Biochemist: The target is a bacterial thiamine diphosphokinase: MRALIVGNGEPPSRALFTALQAWSAGLLLCADGGADTVRRFGAEPDVIVGDLDSASQETLDGTPAERHVRVDADNTGTDLNKVLTHAVGLGVTEGVLVGVTGGRTDHTLWNLSLLKIFADRLHVHIADDHCHIHLLRGGTTTRFTAGIGLRLSLSPLDGSTKGVSTTGLRWPLAGDELISGQRDGISNEVVASPVSVQVDGPGDLLLIVQRQSVGEVVAAEIEFLDSE

The starting nanobody, numbered sequentially like the target, is: QVQLVESGGGLVQAGGSLRLSCTASGRTSSIKIMAWFRQAPGKEREFLATVKLYNGRIYYMDSVKGRFTISRDKGKNTVYLQMDSLKPEDTAVYYCTAGNIGPGPAAYWGQGTQVTVSS

Here is the predicted structure of the unmutated complex.
């Protein structure tokens, strides 16, 4: 089951929201005030999750109360943690988070960590009008198709990531260690497809794929091939 | 408390049909989404179909679209899964779920019903 999950950060463009909603074809879940964004786009949340203090009263009145999931404010984590926990409980296996970047920087940093926190329960990535952000786990090799010239970055999630090897990139890596603030994989480019990224670990890696700057907005810039 | 009772599983030959049913009972006012899942031996649980009770919208996984039909009994919290053109790879335990938006777990799960498709 797929879900599109909308947070209360910087809202996506209508074009991005429409593309991702078509991709999900399943559930539209909102964290608290993210429901306002969904309603402004003329869509209706299937479920609104949180303590419901950030969503406008107009939005709550426009969504029947039987679709409001109230979670006590004393639960651990952010509203997005609560939404993702609810999604896992519903049997969601694939998800896209939007409206989770571009707002408060501290929230954006925490939201990146959600990819790791849920990695064993949910295949989730983050999307905004600039990029898609995927988690590549230590001990894995990831292969994907991509257009030649597509820009991407490899960023260590937890300070460092060891044993990074790539094929199909303009600046290849060969067993390298990426270290935040010292050695990063920012601003790489696809020169052959499929691309391969091997992460030996320890440490996980963010694959940050830039959206094409003009033209048609698509739900995904890459397509993952069979992974381990 | 919500309880889910599944029925209609069994043994069938390839190309045959089965109809599964699931009834939610107890405090069902917060049950708004019902779904079918399956799990084959040694495999991860697979989502099949869902119906949103509040608007009647239905979604199918591509792997079963055109062969399986989810439906509901209005006035009861009962859903059905009509499974046609069954294949040996459809052999699994089939689970009903009820999405809860009130107090308690995010979903209630049935005990499962075995479907076995012989070649």
């Amino acid at each position: 089951m797929r879900a599109l999950i909308v947070g209360n950060g910087e809202p996506p463009s209508r074009a991005l929201f429409t593309a991702l909603q078509a991709w999900s074809a399943g559930l539209l879940l909102c964290a608290d005030g993210g429901a306002d964004t969904v309603r402004r786009f003329g869509a209706e949340p299937d479920v609104i999750v949180g303590d419901l203090d950030s969503a406008s009263q107009e939005t709550l009145d426009g969504t029947p109360a039987e679709r409001h999931v109230r979670v006590d404010a004393d639960n651990t984590g952010t509203d997005l943690n609560k939404v993702l926990t609810h999604a896992v409980g519903l049997g969601v296996t694939e998800g896209v988070l939007v409206g989770v970047t571009g707002g408060r920087t501290d929230h954006t940093l925490w939201n990146l960590s959600l990819l790791k926190i849920f990695a064993d329960r949910l295949h989730v990535h983050i999307a905004d009008d600039h990029c898609h952000i995927h988690l590549l786990r230590g001990g894995t090799t990831t292969r994907f198709t991509a257009g030649i010239g597509l820009r991407l970055s490899l960023s260590p999630l937890d300070g460092s990531t060891k044993g990074v090897s790539t094929t199909g990139l303009r600046w290849p890596l060969a067993g390298d260690e990426l270290i935040s603030g010292q050695r990063d994989g920012i601003s790489n480019e696809v020169v052959a497809s499929p691309v391969s990224v091997q992460v030996d670990g320890p440490g996980d890696l963010l694959l940050i794929v830039q959206r094409q700057s003009v033209g048609e907005v698509v739900a995904a810039e890459i397509e993952f091939l069979d992974s381990e | 408390q919500v309880q889910l009772v599944e029925s209609g599983g069994g043994l069938v030959q390839a190309g045959g049909s089965l109809r599964l049913s699931c009834t939610a009972s107890g405090r069902t006012s917060s049950i708004k989404i019902m779904a079918w899942f399956r799990q084959a031996p040694g495999k991860e649980r697979e989502f099949l179909a869902t119906v949103k009770l509040y608007n009647g919208r239905i979604y199918y996984m591509d792997s079963v679209k055109g062969r399986f039909t989810i439906s509901r009994d209005k006035g009861k919290n009962t859903v059905y899964l009509q499974m046609d053109s069954l294949k040996p790879e459809d052999t699994a335990v089939y689970y009903c779920t009820a999405g809860n938006i009130g107090p308690g777990p995010a979903a209630y799960w049935g005990q499962g019903t075995q479907v076995t498709v012989s070649s």

Structural biologist: All structures and binding outcomes here are computed, and none has been tested experimentally.

Biochemist: The first trial makes I58T and A107Q in the binder. I58 has no stable target contact, while A107, in CDR3, grazes target G89 and L90. Is this variant worth pursuing?

Structural biologist: No, predicted binding is far worse, with no reliable pose. Glutamine may crowd that target helix, but either change could be responsible.

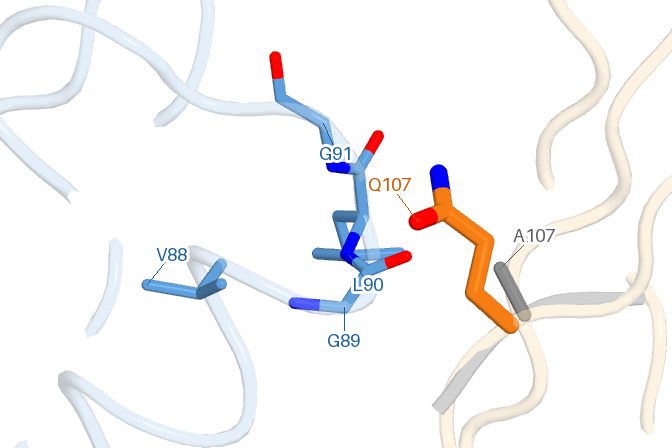
A107Q is overlaid on the earlier pose near target G89 and L90, with the old side chain gray, the new one orange and target residues blue. The close-ups each come from a single predicted structure, whose polar contacts are dashed; some don't hold up in repeat predictions, and the text doesn't count them.

Biochemist: Next come I33L and I101T. I33 brushes target L27, and I101 rests against target V47, E66, R67 and V69. Would this outcompete the starting design?

Structural biologist: No, it is predicted to lose badly, and its placement is uncertain. Threonine may be too polar for the target's two valines.

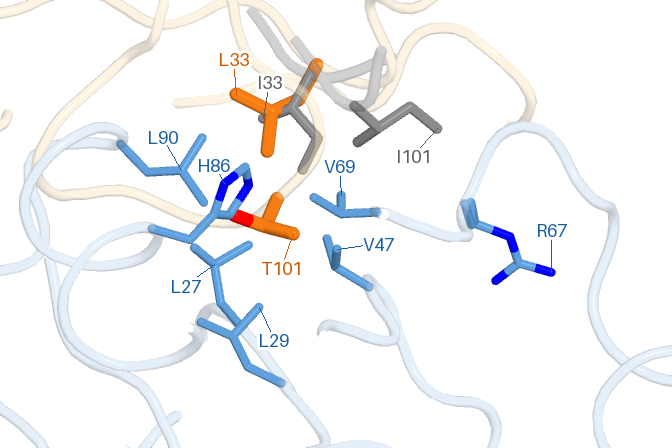
I101T and I33L are overlaid on the earlier pose near target L27, V47 and V69.

Biochemist: N100 lightly touches target H86, as A107 does G89 and L90. Does N100S with A107L leave binding unchanged?

Structural biologist: No, predicted binding drops sharply, leaving no dependable contacts. Both polar and hydrophobic replacements for A107 now appear in losing pairs, hinting at limited room.

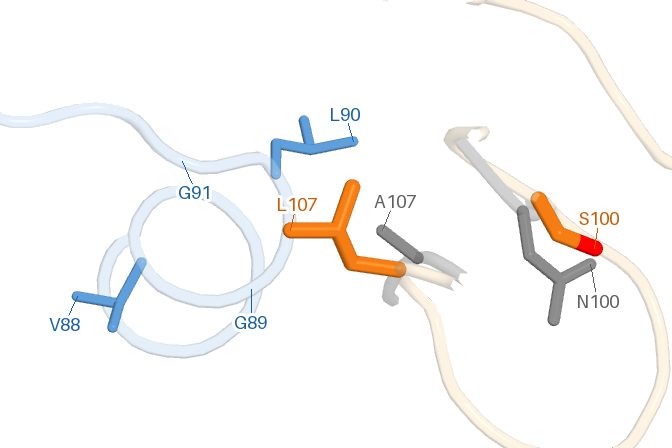
A107L and N100S are overlaid on the earlier pose near target G89 and L90.

Biochemist: A35 skims target M1. Y54 hydrogen-bonds to target D46 and lies against it and R67. My budget covers only improvements. Does A35G with Y54H qualify?

Structural biologist: It doesn't; computed binding falls steeply, without a clear pose. The shorter histidine may not reach the aspartate as tyrosine does.

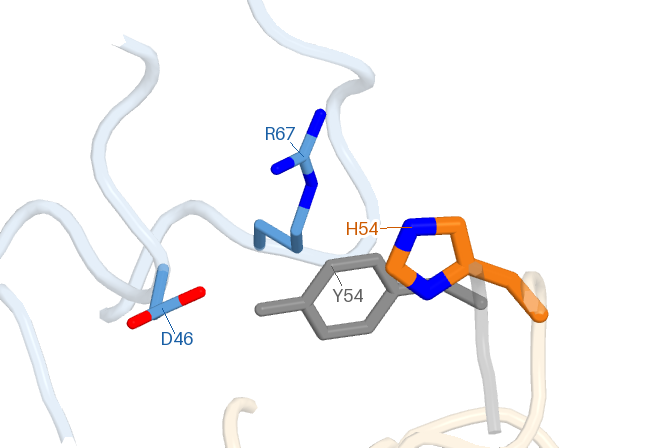
Y54H is overlaid on the earlier pose beside target D46 and R67.

Biochemist: Now Y59N with A107L. Y59 covers target A25 and G26, and A107 borders the target helix. Is the effect on affinity positive, negative or null?

Structural biologist: Strongly negative in the prediction, with no settled pose. Asparagine probably cannot replace a broad ring against that loop, though A107L may also contribute.

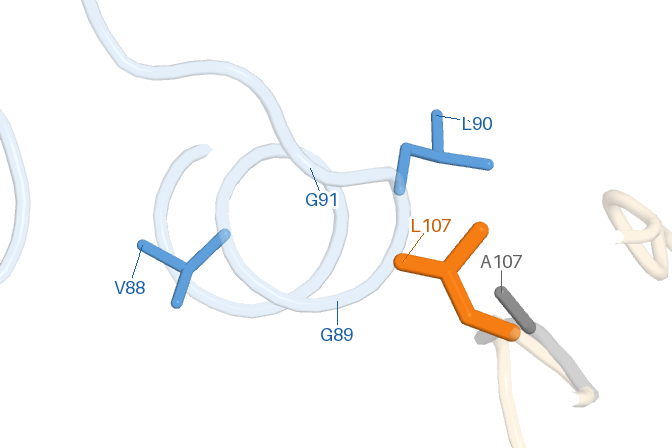
A107L is overlaid on the earlier pose beside target V88 through G91.

Biochemist: K32 leans on target E66, and Y54 on target D46 and R67. Do K32G and Y54L make a better binder?

Structural biologist: No, a worse one is predicted, and its contacts are uncertain. Losing both a positive charge and a hydrogen-bond donor near acidic residues plausibly hurts.

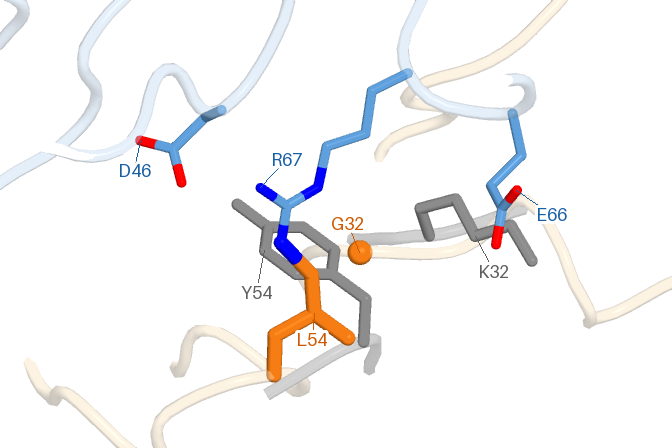
Y54L and K32G are shown with target D46, E66 and R67.

Biochemist: G99 just reaches target L90, while A106 sits against target H86 and G89. Is G99E with A106Y worth pursuing?

Structural biologist: No, it is expected to bind much more weakly, with no convincing pose. A charge beside leucine, or a bulky ring against the helix, could explain that.

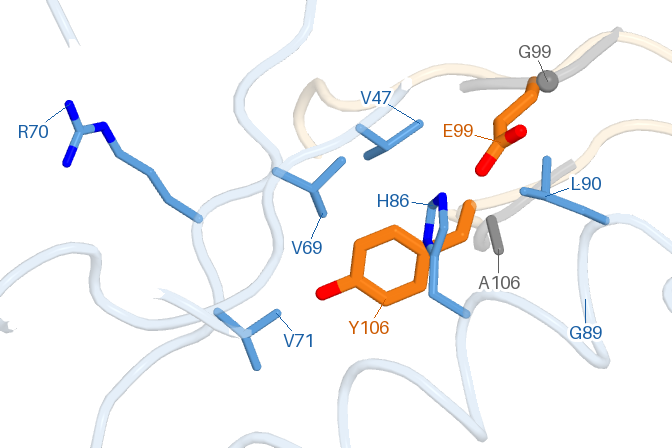
A106Y and G99E are overlaid on the earlier pose near target H86, G89 and L90.

Biochemist: I33K and A107T alter light contacts with target L27 and with target G89 and L90, respectively. Would they outcompete the start?

Structural biologist: No, the variant is predicted to lose heavily and cannot be placed reliably. Lysine's charge may suit the hydrophobic target L27 poorly.

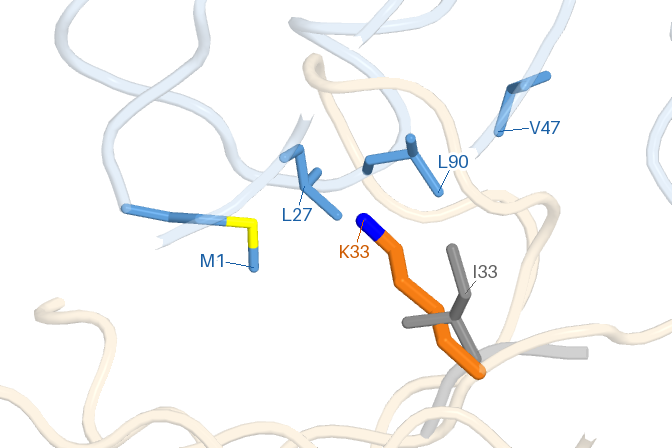
I33K is overlaid on the earlier pose near target M1, L27, V47 and L90.

Biochemist: Y54I and Y59L replace the CDR2 tyrosines, one contacting target D46 and R67, the other target A25 and G26. Is binding unchanged?

Structural biologist: No, modelled binding goes far down, and the pose is unresolved. Hydrophobicity alone apparently cannot substitute for flat rings and a hydrogen bond.

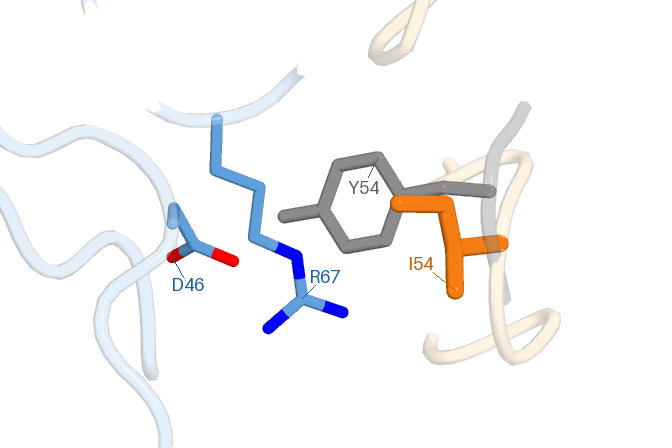
Y54I is shown beside target D46 and R67.

Biochemist: Take Y54F, at the hydrogen bond to target D46, with I101L, at the patch around target V47 and V69. Does that earn a place in my budget?

Structural biologist: It doesn't; predicted binding is far lower, with no trustworthy pose. Phenylalanine lacks the hydroxyl and leucine branches differently, so either conservative change might matter.

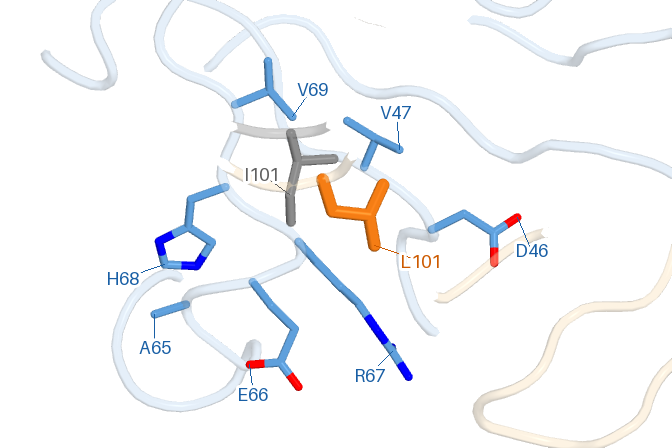
I101L is shown with target V47, E66, R67 and V69.

Biochemist: Next, R57E with I101V. R57 has no lasting target contact, and I101 occupies that same patch. Positive, negative or null?

Structural biologist: Strongly positive for predicted affinity, so both carry forward in the best design so far. V101 still meets target V47, E66, R67 and V69, while E57 finds no steady partner. Valine keeps isoleucine's branching with less bulk and may fit better, but the contacts don't explain the gain, and the charge reversal could contribute.

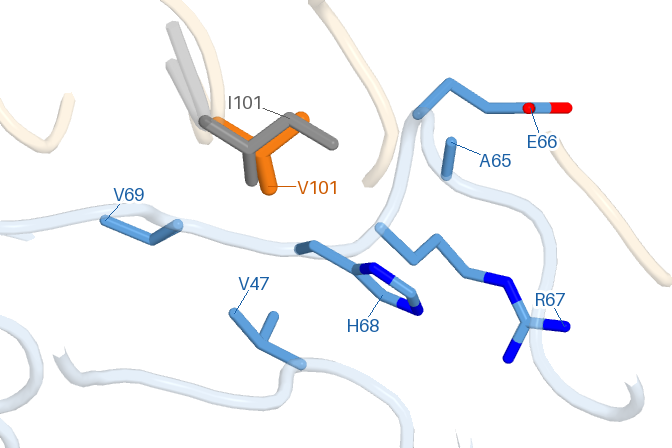
I101V is shown with target V47, E66, R67 and V69.

Biochemist: In that design, G99 grazes target L90 and A107 rests against it. Do G99L and A107Q make it a better binder?

Structural biologist: No, a far worse one by prediction, with no clear pose. Enlarging two residues beside the same leucine may overcrowd it.

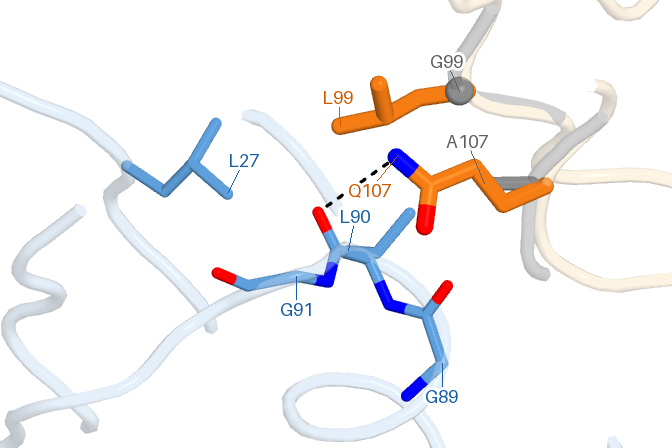
A107Q and G99L are shown with target L27, G89 and L90.

Biochemist: I58T and A107Q return on this newer background, where I58 still lacks a steady contact and A107 meets target L90. Worth pursuing here?

Structural biologist: No, computed binding is again far worse and the placement unreliable. A107Q is common to three losing pairs, which casts suspicion on it without isolating it.

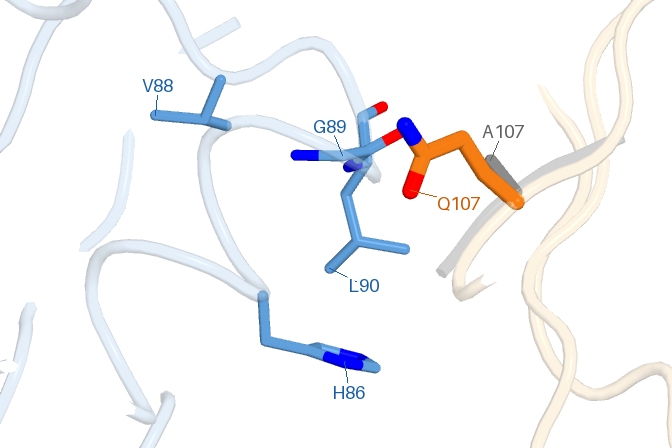
A107Q is overlaid on the earlier pose near target H86, G89 and L90.

Biochemist: Now G99L with N100D. Both original residues brush target L90, and N100 also brushes target H86. Would this outcompete the best design so far?

Structural biologist: Yes, it is predicted to, and both changes are kept. L99 lies against target M1, a plausible hydrophobic gain, while D100 only skims target L90. The pose shifts too: K32 forms a salt bridge with target E66, I33 meets target D46, F47 moves from target M1 to A25, and F37 leaves target G91. Neither change earns sole credit, but leucine evidently can fit at 99.

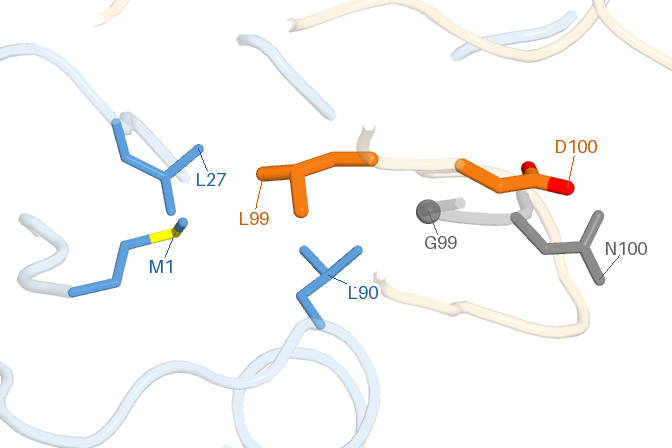
G99L and N100D are shown with target M1, L27 and L90.

Biochemist: From there, L99K and A107H replace the leucine on target M1 and the alanine grazing target G89 and L90. Is binding unchanged?

Structural biologist: No, predicted binding goes down. Both new residues hydrogen-bond to the backbone of target L90, and H107 also presses against target M1, L90 and G91. Those bonds may not repay losing leucine's packing and stripping water from polar groups.

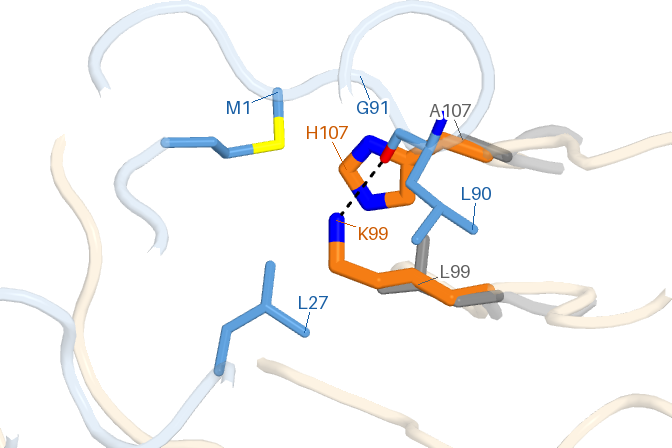
A107H and L99K are shown with target M1, L90 and G91.

Biochemist: K32 has its salt bridge to target E66. Y54 contacts target E44, D46 and R67, still hydrogen-bonding to the aspartate. Does K32L with Y54L qualify for my budget?

Structural biologist: It doesn't; expected binding falls greatly, with no credible pose. Leucine side chains can make neither polar interaction, a likely reason.

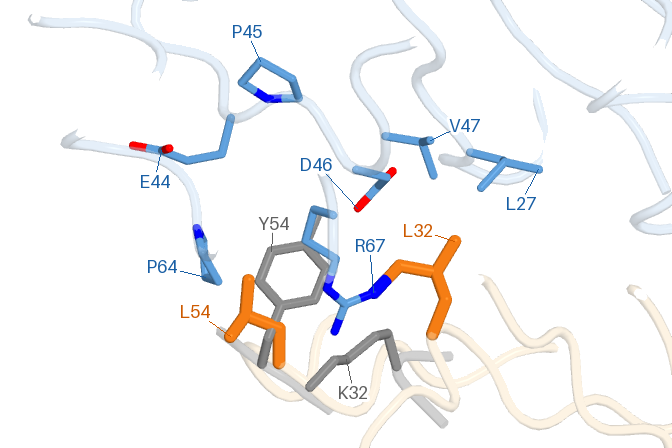
Y54L and K32L are shown with target E44, D46 and R67.

Biochemist: I33V and Y54R change two residues touching target D46, with Y54 also reaching target E44 and R67. Which way does affinity move?

Structural biologist: The predicted effect is strongly negative, and the contacts are uncertain. Despite the nearby acids, arginine may be repelled by target R67 or lack the ring's fit, while valine may loosen packing.

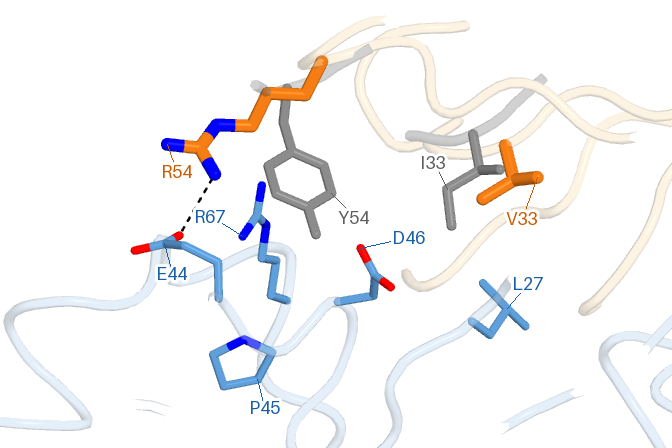
Y54R and I33V are shown with target L27, E44, D46 and R67.

Biochemist: Which design is best overall?

Structural biologist: The one carrying R57E, G99L, N100D and I101V. It is predicted to bind far better than the start, with moderate confidence in its interface: QVQLVESGGGLVQAGGSLRLSCTASGRTSSIKIMAWFRQAPGKEREFLATVKLYNGEIYYMDSVKGRFTISRDKGKNTVYLQMDSLKPEDTAVYYCTALDVGPGPAAYWGQGTQVTVSS

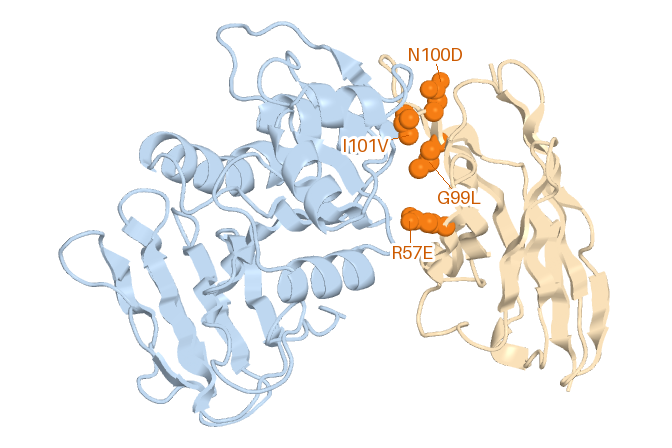
The final complex shows the target in pale blue and the binder in pale orange, with changed side chains as orange spheres.

Biochemist: What does this target want from a binder?

Structural biologist: The predictions favor polar partners for its acidic loops. Binder K32 pairs with target E66, K52 with target D46 and the G26 backbone, and N55 with target E44, though K52 and N55 are never varied. They also favor binder tyrosines at 54, hydrogen-bonding to target D46, and at 59, covering target A25 and G26.

Alongside these, they favor hydrophobic packing: binder L99 and F37 on target M1, F47 on target A25, and P105 on the target helix. A compact branched residue seems to suit position 101, whose valine finally rests on target R67 and L90, with a backbone hydrogen bond to target H86.

They argue against replacing those tyrosines or K32, putting a charge at binder position 99, or enlarging binder A106 or A107. Since every trial changes two residues, each single-position preference remains an inference.